The target was a DUF4286 family protein from Sphingomonadaceae.

Target sequence: MASYILVVPSNAKPGQDEEYNRWYDDTHLGDLLAIPGVTKGRRFNADPASPSPPEANYLAIYEIEAEDGAEVLAELGRRAQAGEMEISPTLDTASARMMLYKAR

Starting minibinder sequence: MSKELAAKKLKEIAQMLRENGLNEMADKLEKLVRDIEEKGLSKKEIKKGLREFIEAFYQEIMKEIKSENKDSELVRVMLEIRFLAIKVLIEV

Here is the predicted structure of the unmutated complex.
């Protein structure tokens, strides 16, 4: 059993932030939290005080408890491709990244 | 996304599969790319073929994750490739 964070920066398509954030807050966070091993999730805005440009305007951080974090990522992808997770057309998919960090 | 851009991105993904020794999966995706380019598949047909590919690839990823001699770098590459394929599926 190990602890991870999954770090997910992404943007909305130009001009579509309101619907993107509504989908993310009202639907997407819950869908991620339903995946076995995902224990917490929280969203953040890029802050203008940041000395280095944030990678995207929005960031989600999920906490994961799992024996192998790769299995959690594989299940996430399965749910997305199977249509078990709604993916908003307002998501700029080119901006989206998934970065996994394991607790020291 | 246009059908032409989707075919280009899927071709790039197939090359990544080939370069990492995932030849059967690369063969499957290359066939889909040829069908897009030669048979003029609709976007609905492209999505269907891509879902079938991604489902087959998921099974290969899980086999590697569960194997006694798991190659962690191969798993990382497979997850990256799958993420790229899912992006195409979403945008087509």
């Amino acid at each position: 059993m190990a602890s991870y964070i999954l770090v997910v920066p992404s943007n909305a398509k130009p001009g579509q932030d309101e619907e993107y954030n509504r989908w993310y807050d009202d639907t997407h966070l819950g869908d991620l939290l339903a995946i076995p091993g995902v224990t917490k999730g929280r969203r953040f805005n890029a802050d203008p005080a940041s000395p280095s440009p944030p990678e995207a305007n929005y960031l989600a951080i999920y906490e994961i408890e799992a024996e192998d974090g790769a299995e959690v990522l594989a299940e996430l992808g399965r749910r997305a491709q199977a249509g078990e997770m709604e993916i908003s057309p307002t998501l700029d998919t080119a901006s989206a990244r998934m970065m996994l960090y394991k607790a020291r | 996304m246009s059908k032409e851009l989707a075919a280009k991105k899927l071709k790039e993904i197939a090359q990544m599969l080939r370069e990492n020794g995932l030849n059967e999966m690369a063969d499957k995706l290359e066939k889909l790319v040829r069908d897009i380019e030669e048979k003029g598949l609709s976007k609905k047909e492209i999505k269907k073929g891509l879902r079938e590919f991604i489902e087959a690839f998921y099974q290969e990823i899980m086999k590697e994750i569960k194997s006694e001699n798991k190659d962690s770098e191969l798993v990382r590459v497979m997850l990256e490739i799958r993420f790229l394929a899912i992006k195409v599926l979403i945008e087509v």

All structures and binding outcomes described here came from computational prediction, not from measurement.

## Variant 1: position 33

The first mutation changed valine 33 to isoleucine in the binder's second helix, where the valine made no lasting contact with the target. The predicted verdict was a roughly equivalent binder. Isoleucine also stayed clear of the target, so its extra carbon probably had nothing to act on. The starting design remained the best so far.

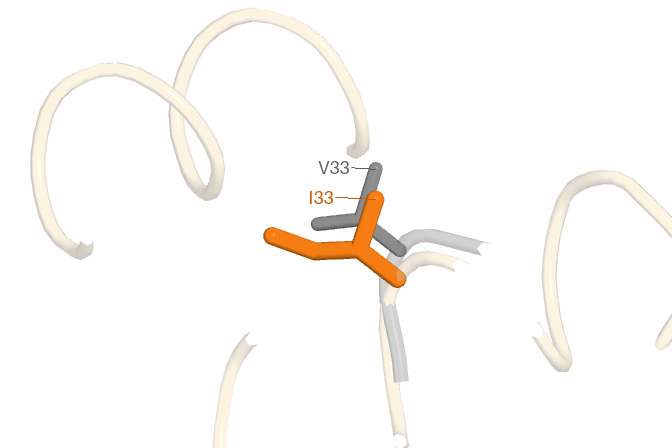
Valine 33 to isoleucine, with the old side chain in gray and the new in orange; target residues, blue in the close-ups, are too distant to appear here. These views use one predicted model apiece and draw its polar contacts as dashes; only those that persist from model to model count as bonds in the text.

## Variant 2: position 70

Binder Lys70, in the loop between the third and fourth helices, formed a salt bridge with target Asp68. This variant changed lysine 70 to arginine. Taken on its own, the mutation appeared to favor binding in the prediction, and the variant became the best design so far.

Arginine kept the salt bridge, and its broad guanidinium group may have paired better with the carboxylate. Binder Arg82 also shifted, moving a backbone hydrogen bond from target Gly77 to target Leu73 and settling against target Ala74.

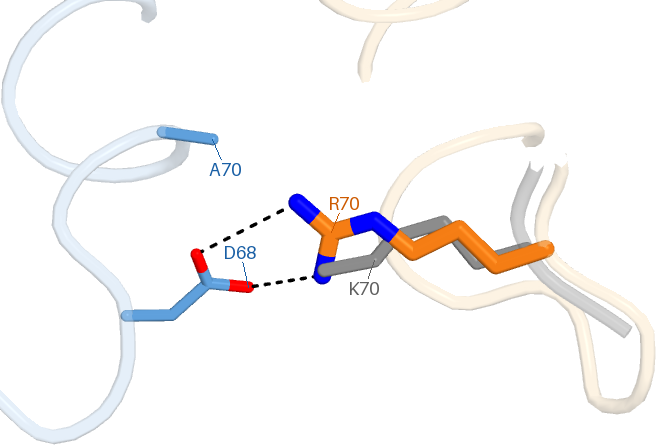
Lysine 70 to arginine, shown with target Asp68 and Ala70.

## Variant 3: position 34

The next mutation, arginine 34 to lysine, replaced a residue of the binder's second helix that lay away from the interface. With this change, the predicted affinity stayed about where it was. Lysine preserved the positive charge and likewise did not engage the target, which probably explained the lack of effect. It was not kept.

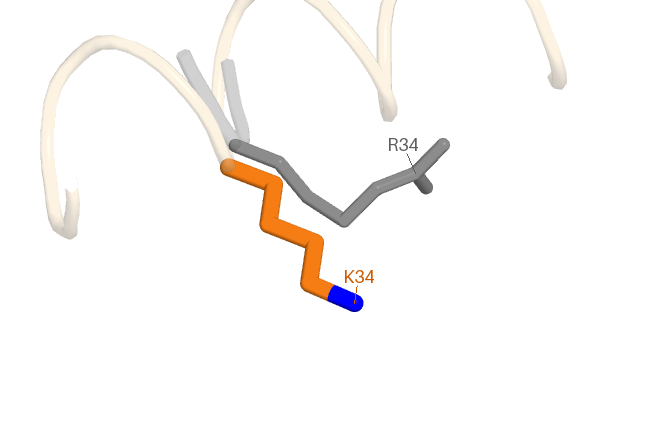
Arginine 34 to lysine, with no target residue near enough to be drawn.

## Variant 4: positions 58 and 87

This variant combined tyrosine 58 to isoleucine with lysine 87 to arginine. Tyr58, in the binder's third helix, rested against target Ala74 and Arg78. Lys87, in the fourth, touched target Thr93 and hydrogen-bonded to the backbone of target Thr93 and Ala96. Once both mutations were in place, the binder was predicted to bind far more loosely, and neither was kept.

Ile58 reached only Arg78, and Arg87 lost the backbone bond to Thr93. Binder Ile86 gained contact with target Ala80, but binder Glu55 lost its hydrogen bond to target Gln81, while binder Leu79 and Arg82 lost interactions with Ala74. The smaller residue at 58 may have left Ala74 poorly covered, although the two mutations' effects could not be separated.

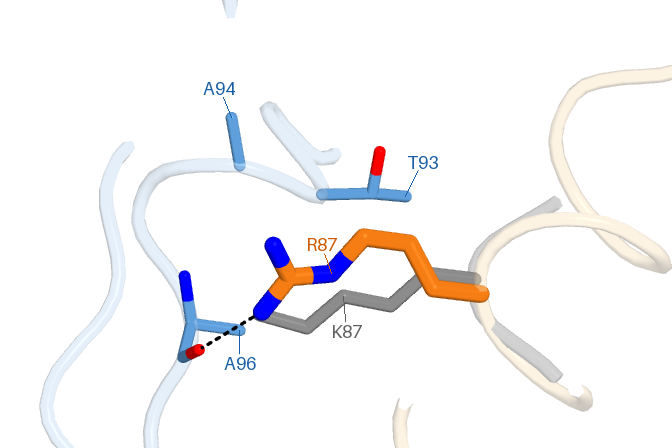
Lysine 87 to arginine, shown with target Thr93, Ala94 and Ala96.

## Variant 5: position 86

Ile86, in the binder's fourth helix, lay against target Gly77. Following the mutation of isoleucine 86 to valine, the binder was predicted to bind more weakly. Valine lost that contact and only grazed target Ala80. Glycine leaves a hollow on a helix surface, and valine was probably too short to fill it. Isoleucine was retained.

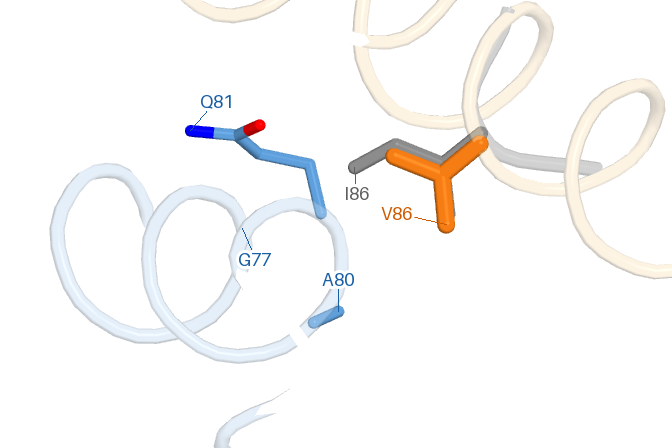
Isoleucine 86 to valine, shown with target Gly77, Ala80 and Gln81.

## Variant 6: position 66

This variant changed lysine 66 to methionine in the binder's third helix, where the lysine formed a salt bridge with target Glu71. The predicted verdict was a severely impaired binder, and the mutation was dropped. The complex could not be modelled reliably, so its contacts were unknown. Methionine is similar in length to lysine but uncharged, which suggested that the charge pairing mattered.

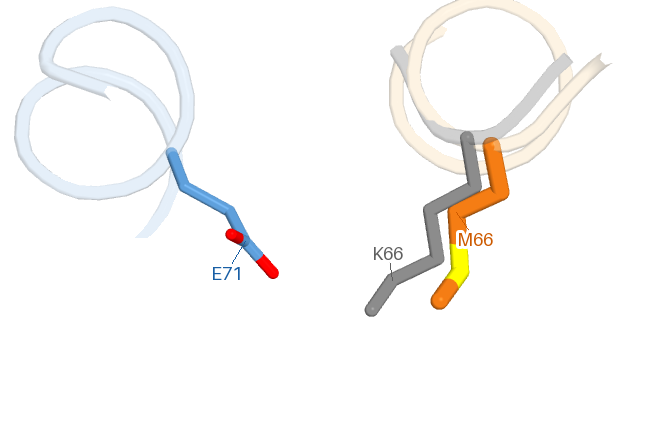
Lysine 66 to methionine near target Glu71, with the variant laid onto the earlier design's pose.

## Variant 7: positions 49 and 91

Glycine 49 to lysine was paired with glutamate 91 to aspartate. Gly49, in the binder's third helix, had no regular contact with the target. Glu91, in the fourth, formed a salt bridge with target Lys13 and both touched and hydrogen-bonded to target Thr93. Taken together, the mutations appeared to favor binding in the prediction, and both entered the best design so far.

Lys49 stayed off the target, and Asp91 kept the Thr93 interactions but lost the salt bridge. Binder Arg51 gained a hydrogen bond to the backbone of target Gln81. Replacing a flexible glycine may have steadied the helix carrying Arg51, but neither mutation could be credited alone.

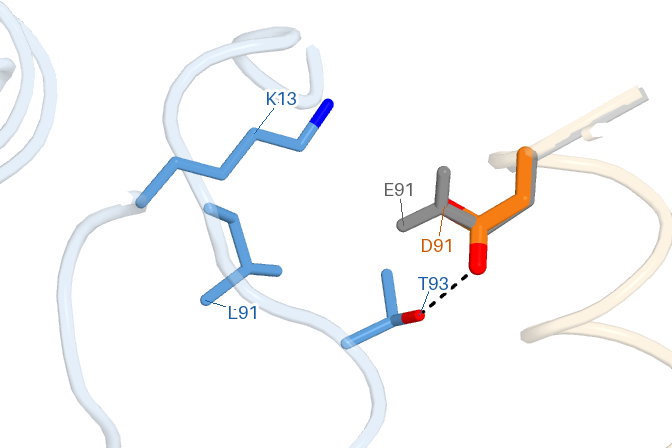
Glutamate 91 to aspartate, shown with target Lys13, Leu91 and Thr93.

## Variant 8: position 87

Binder Lys87 lay against target Thr93 and Ala96 and hydrogen-bonded to the backbone of both. With the mutation of lysine 87 to leucine, the predicted affinity fell, so lysine was retained. Leucine still touched Thr93, but its side chain could not donate hydrogen bonds to backbone carbonyls, a likely cause of the decline. Binder Leu89 and Ile90 also lost contact with target Gln81 and Thr93, respectively.

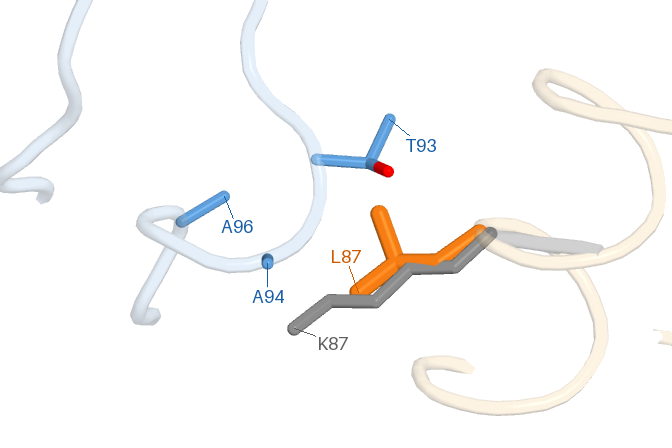
Lysine 87 to leucine, shown with target Thr93, Ala94 and Ala96.

## Variant 9: positions 65 and 83

This variant carried isoleucine 65 to glutamate and phenylalanine 83 to tryptophan. Ile65, in the binder's third helix, touched target Ala70, while Phe83, in the fourth, lay across target Ala96, Arg97 and Met98. Once both were introduced, the modelled binder held the target far more loosely, and the pair was discarded.

No dependable binding arrangement emerged. Glutamate may have brought an unwelcome charge to a nonpolar contact near target Asp68 and Glu71, or tryptophan may have been too bulky. Either or both could have been responsible.

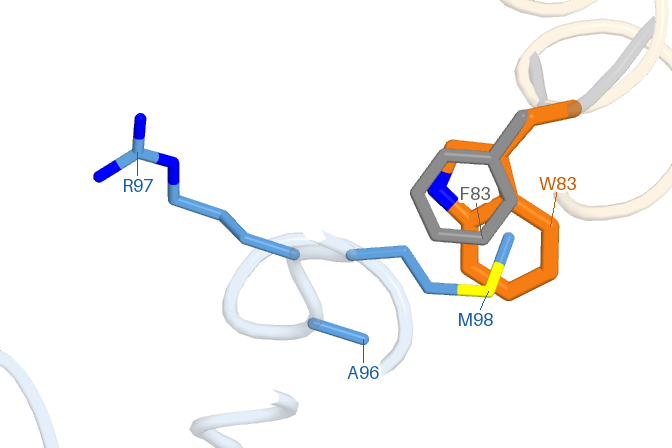
Phenylalanine 83 to tryptophan near target Ala96, Arg97 and Met98, with the variant laid onto the earlier design's pose.

## Variant 10: position 83

Here the only mutation was phenylalanine 83 to valine, replacing the binder ring that spanned target Ala96, Arg97 and Met98. Following this change, the binder was expected to bind more weakly. Valine reached only Met98, so nonpolar character alone seemed insufficient without the ring's breadth. Phenylalanine was retained.

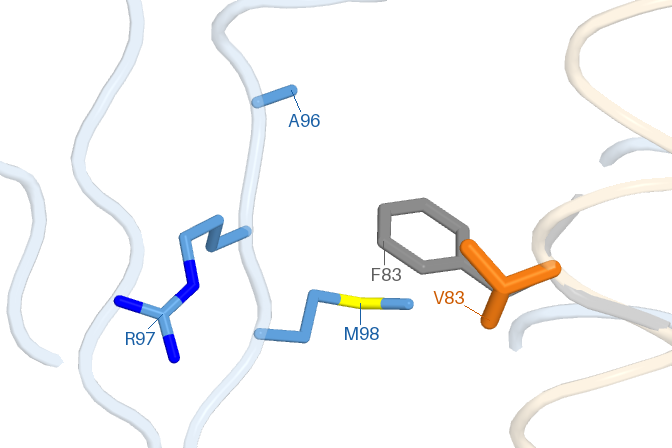
Phenylalanine 83 to valine, shown with target Ala96, Arg97 and Met98.

## Variant 11: position 89

The mutation of leucine 89 to glutamate altered a residue in the binder's fourth helix that rested on target Gln81. The predicted verdict was an impaired binder, and leucine stayed. Glutamate made only marginal contact with Gln81, and binder Arg51 lost its bond to that residue's backbone. Although glutamine is polar, it seemed better served from this position by a nonpolar surface than by a charge.

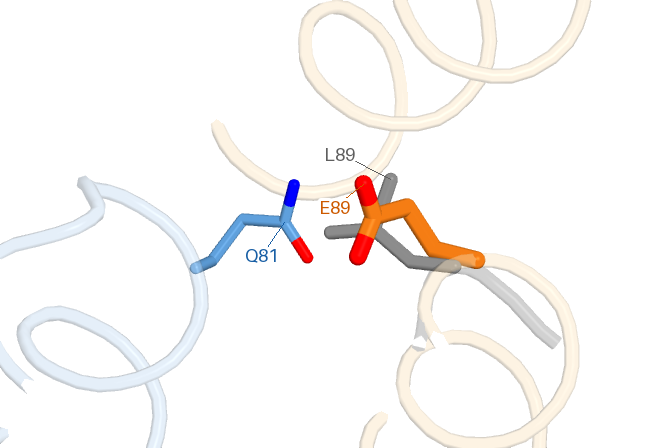
Leucine 89 to glutamate, shown with target Gln81.

## Variant 12: position 70

This variant changed arginine 70 to glycine, at the binder loop position paired with target Asp68. Taken on its own, the mutation appeared to disfavor binding in the model and was not kept. Glycine made no sustained contact with the target. Losing the salt bridge, which both lysine and arginine had supplied, was the likely reason, and a more flexible loop may have contributed.

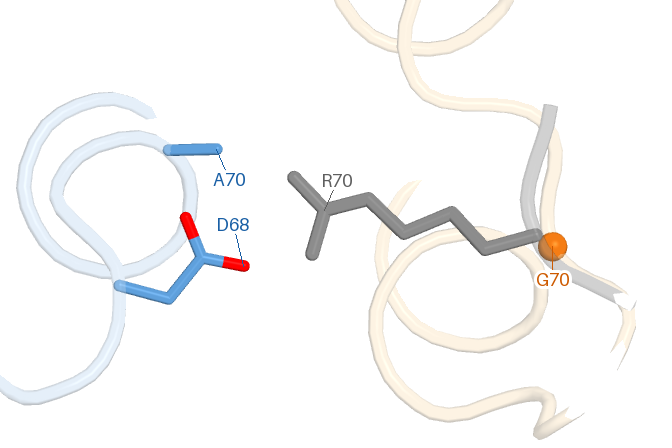
Arginine 70 to glycine, shown with target Asp68 and Ala70.

## Variant 13: position 55

In the best design so far, Glu55 of the binder's third helix only brushed target Gln81. With the mutation of glutamate 55 to aspartate, the computed affinity fell, and glutamate was retained. Aspartate nevertheless hydrogen-bonded to Gln81, so the contacts did not explain the result. Its lower tendency to form helices was one possible cause.

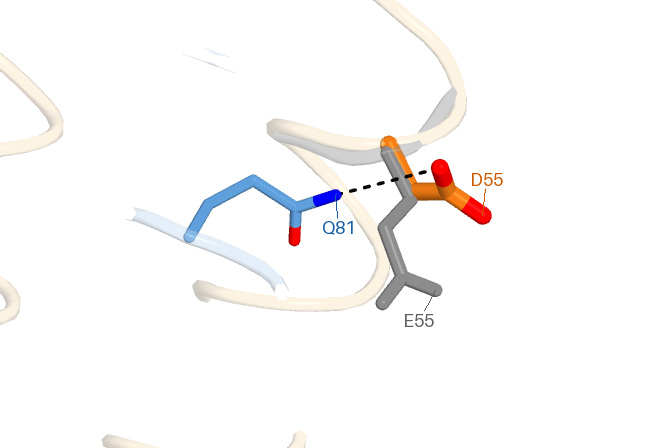
Glutamate 55 to aspartate, shown with target Gln81.

## Variant 14: positions 51 and 87

Arginine 51 to tyrosine was combined with lysine 87 to threonine. Arg51, in the binder's third helix, touched target Gln81 and hydrogen-bonded to its backbone, while binder Lys87 did the same with target Thr93 and Ala96. Once both were substituted, the binder was predicted to bind far more loosely, and neither was carried forward.

Tyr51 still touched and hydrogen-bonded to Gln81, whereas Thr87 kept only a contact with Thr93. Binder Ile65 replaced binder Met62 against target Glu71, and binder Phe83 and Ile90 lost contact with target Arg97 and Thr93, respectively. Threonine was probably too short to reach the backbone, consistent with the bonds lost with leucine, but Tyr51 may also have contributed.

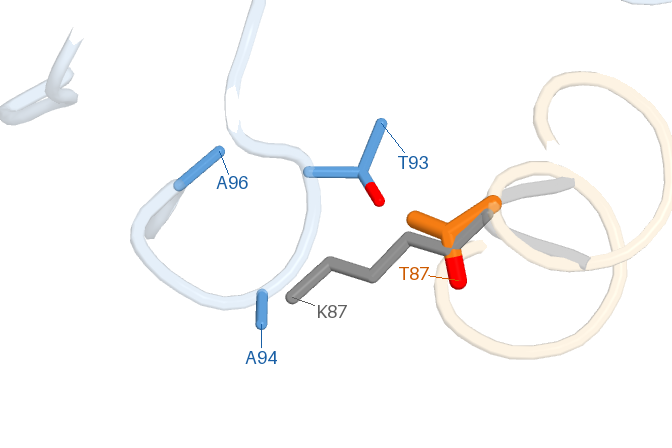
Lysine 87 to threonine, shown with target Thr93, Ala94 and Ala96.

## Variant 15: position 54

Ile54, in the binder's third helix, lay against target Gln81. Following the mutation of isoleucine 54 to threonine, the binder was predicted to bind about as strongly as before. Threonine kept the contact and added a hydrogen bond to Gln81, while binder Arg82 lost its bond to target Leu73 and its close fit against target Ala74. These changes may have offset each other, and the mutation was not kept.

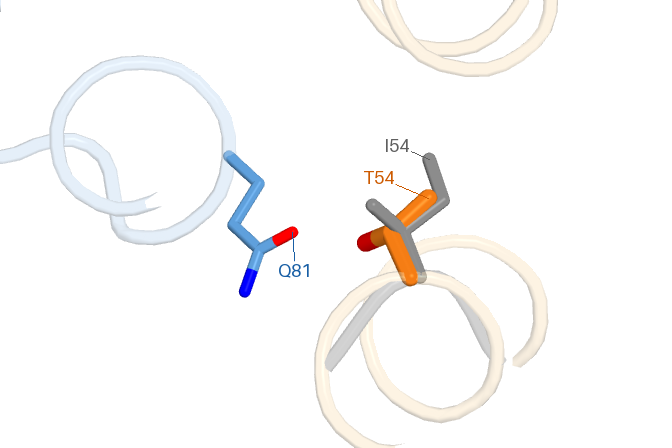
Isoleucine 54 to threonine, shown with target Gln81.

## Variant 16: position 82

This variant changed arginine 82 to methionine in the binder's fourth helix. The arginine lay over target Ala74 and Gly77 and hydrogen-bonded to the backbone of target Leu73 and Ala74. The predicted verdict was an improved binder, which became the best design so far.

Methionine gave up the hydrogen bonds but still covered Ala74 and Gly77. Neighboring binder Phe83 left target Ala96 and Arg97 for target Leu73, Leu76 and Gly77, while keeping target Met98. A flexible, uncharged side chain probably suited this nonpolar patch better than a partly buried charge, and may have let the ring settle in.

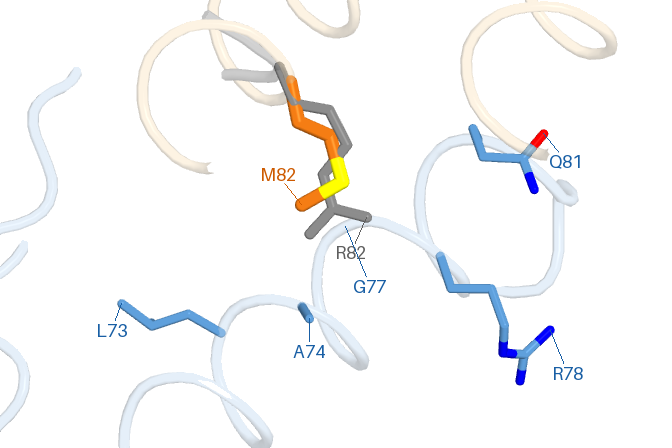
Arginine 82 to methionine, shown with target Leu73, Ala74, Gly77, Arg78 and Gln81.

## Variant 17: position 55

Binder Glu55 now hydrogen-bonded to target Gln81, and this variant changed glutamate 55 to glutamine. Taken on its own, the mutation appeared roughly neutral for predicted binding and was not kept. Glutamine preserved both the reach and the hydrogen bond. Considered alongside the aspartate variant, this suggested that side-chain length mattered more here than charge.

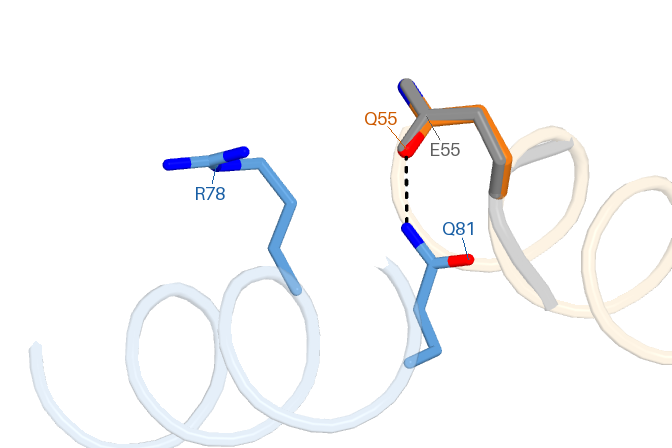
Glutamate 55 to glutamine, shown with target Arg78 and Gln81.

## Variant 18: position 79

Leu79, in the binder's fourth helix, sat against target Ala70, Leu73 and Ala74. With the mutation of leucine 79 to aspartate, the predicted affinity fell, and leucine was retained.

Aspartate touched only Leu73. Binder Met82 lost Ala74, and binder Phe83 slid from target Leu73 and Leu76 back toward target Ala96. New interactions of binder Tyr58 with target Glu75 and binder Ile65 with target Glu71 did not compensate. A short, charged side chain probably disrupted the nonpolar center of the interface.

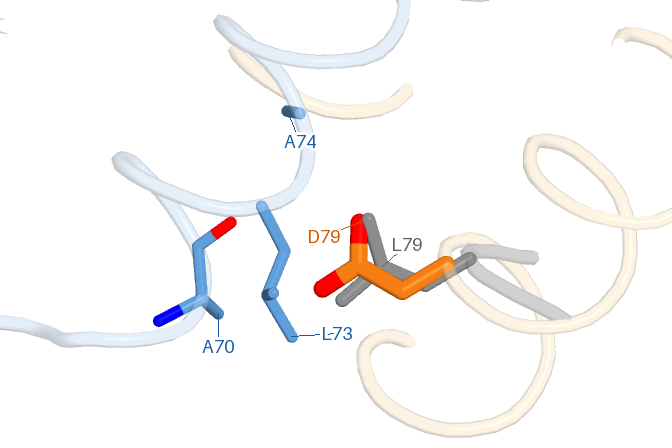
Leucine 79 to aspartate, shown with target Ala70, Leu73 and Ala74.

## Variant 19: position 91

Binder Asp91 touched and hydrogen-bonded to target Thr93, and this variant changed aspartate 91 to serine. Once the mutation was made, the binder was predicted to bind much as before, so aspartate stayed. Serine kept the hydrogen bond with less surface contact, suggesting that a small polar group sufficed without a negative charge.

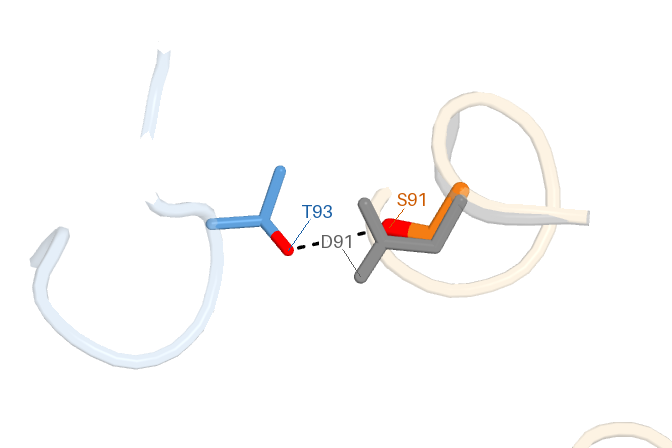
Aspartate 91 to serine, shown with target Thr93.

## Final design and target preferences

The best design overall was variant 16, which carried glycine 49 to lysine, lysine 70 to arginine, arginine 82 to methionine and glutamate 91 to aspartate. It was predicted to bind far better than the starting design, with a confidently modelled interface.

Final sequence: MSKELAAKKLKEIAQMLRENGLNEMADKLEKLVRDIEEKGLSKKEIKKKLREFIEAFYQEIMKEIKSENRDSELVRVMLEIMFLAIKVLIDV

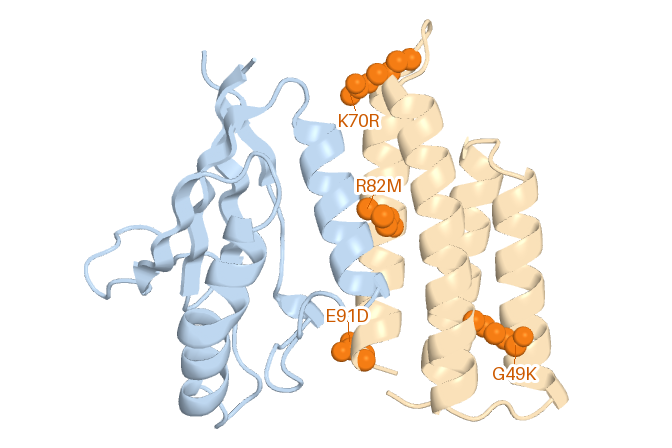
The final complex, with the target in pale blue, the binder in pale orange and the side chains that differ from the start as orange spheres.

The predictions favored a nonpolar center over the target helix running from Ala70 to Gln81. Binder Leu79, Met82, Phe83 and Ile86 supplied it, flanked by binder Tyr58, Met62 and Ile65, which were never changed individually. Methionine was preferred to arginine at binder position 82, and positions 83 and 86 needed more bulk than valine offered.

Around that center, the predictions favored positive charges at binder positions 66 and 70, facing target Glu71 and Asp68, with arginine preferred at 70. Lysine at binder position 87 suited the backbone of target Thr93 and Ala96, and a small polar residue at binder position 91 suited Thr93. Target Gln81 was well served by binder Arg51 and Leu89, with isoleucine or threonine at 54 and glutamate or glutamine at 55.

The changes to avoid in the binder, according to the predictions, were acidic residues at 79 or 89, shorter side chains at 55, 83 or 86, and loss of the positively charged groups at 66, 70 or 87.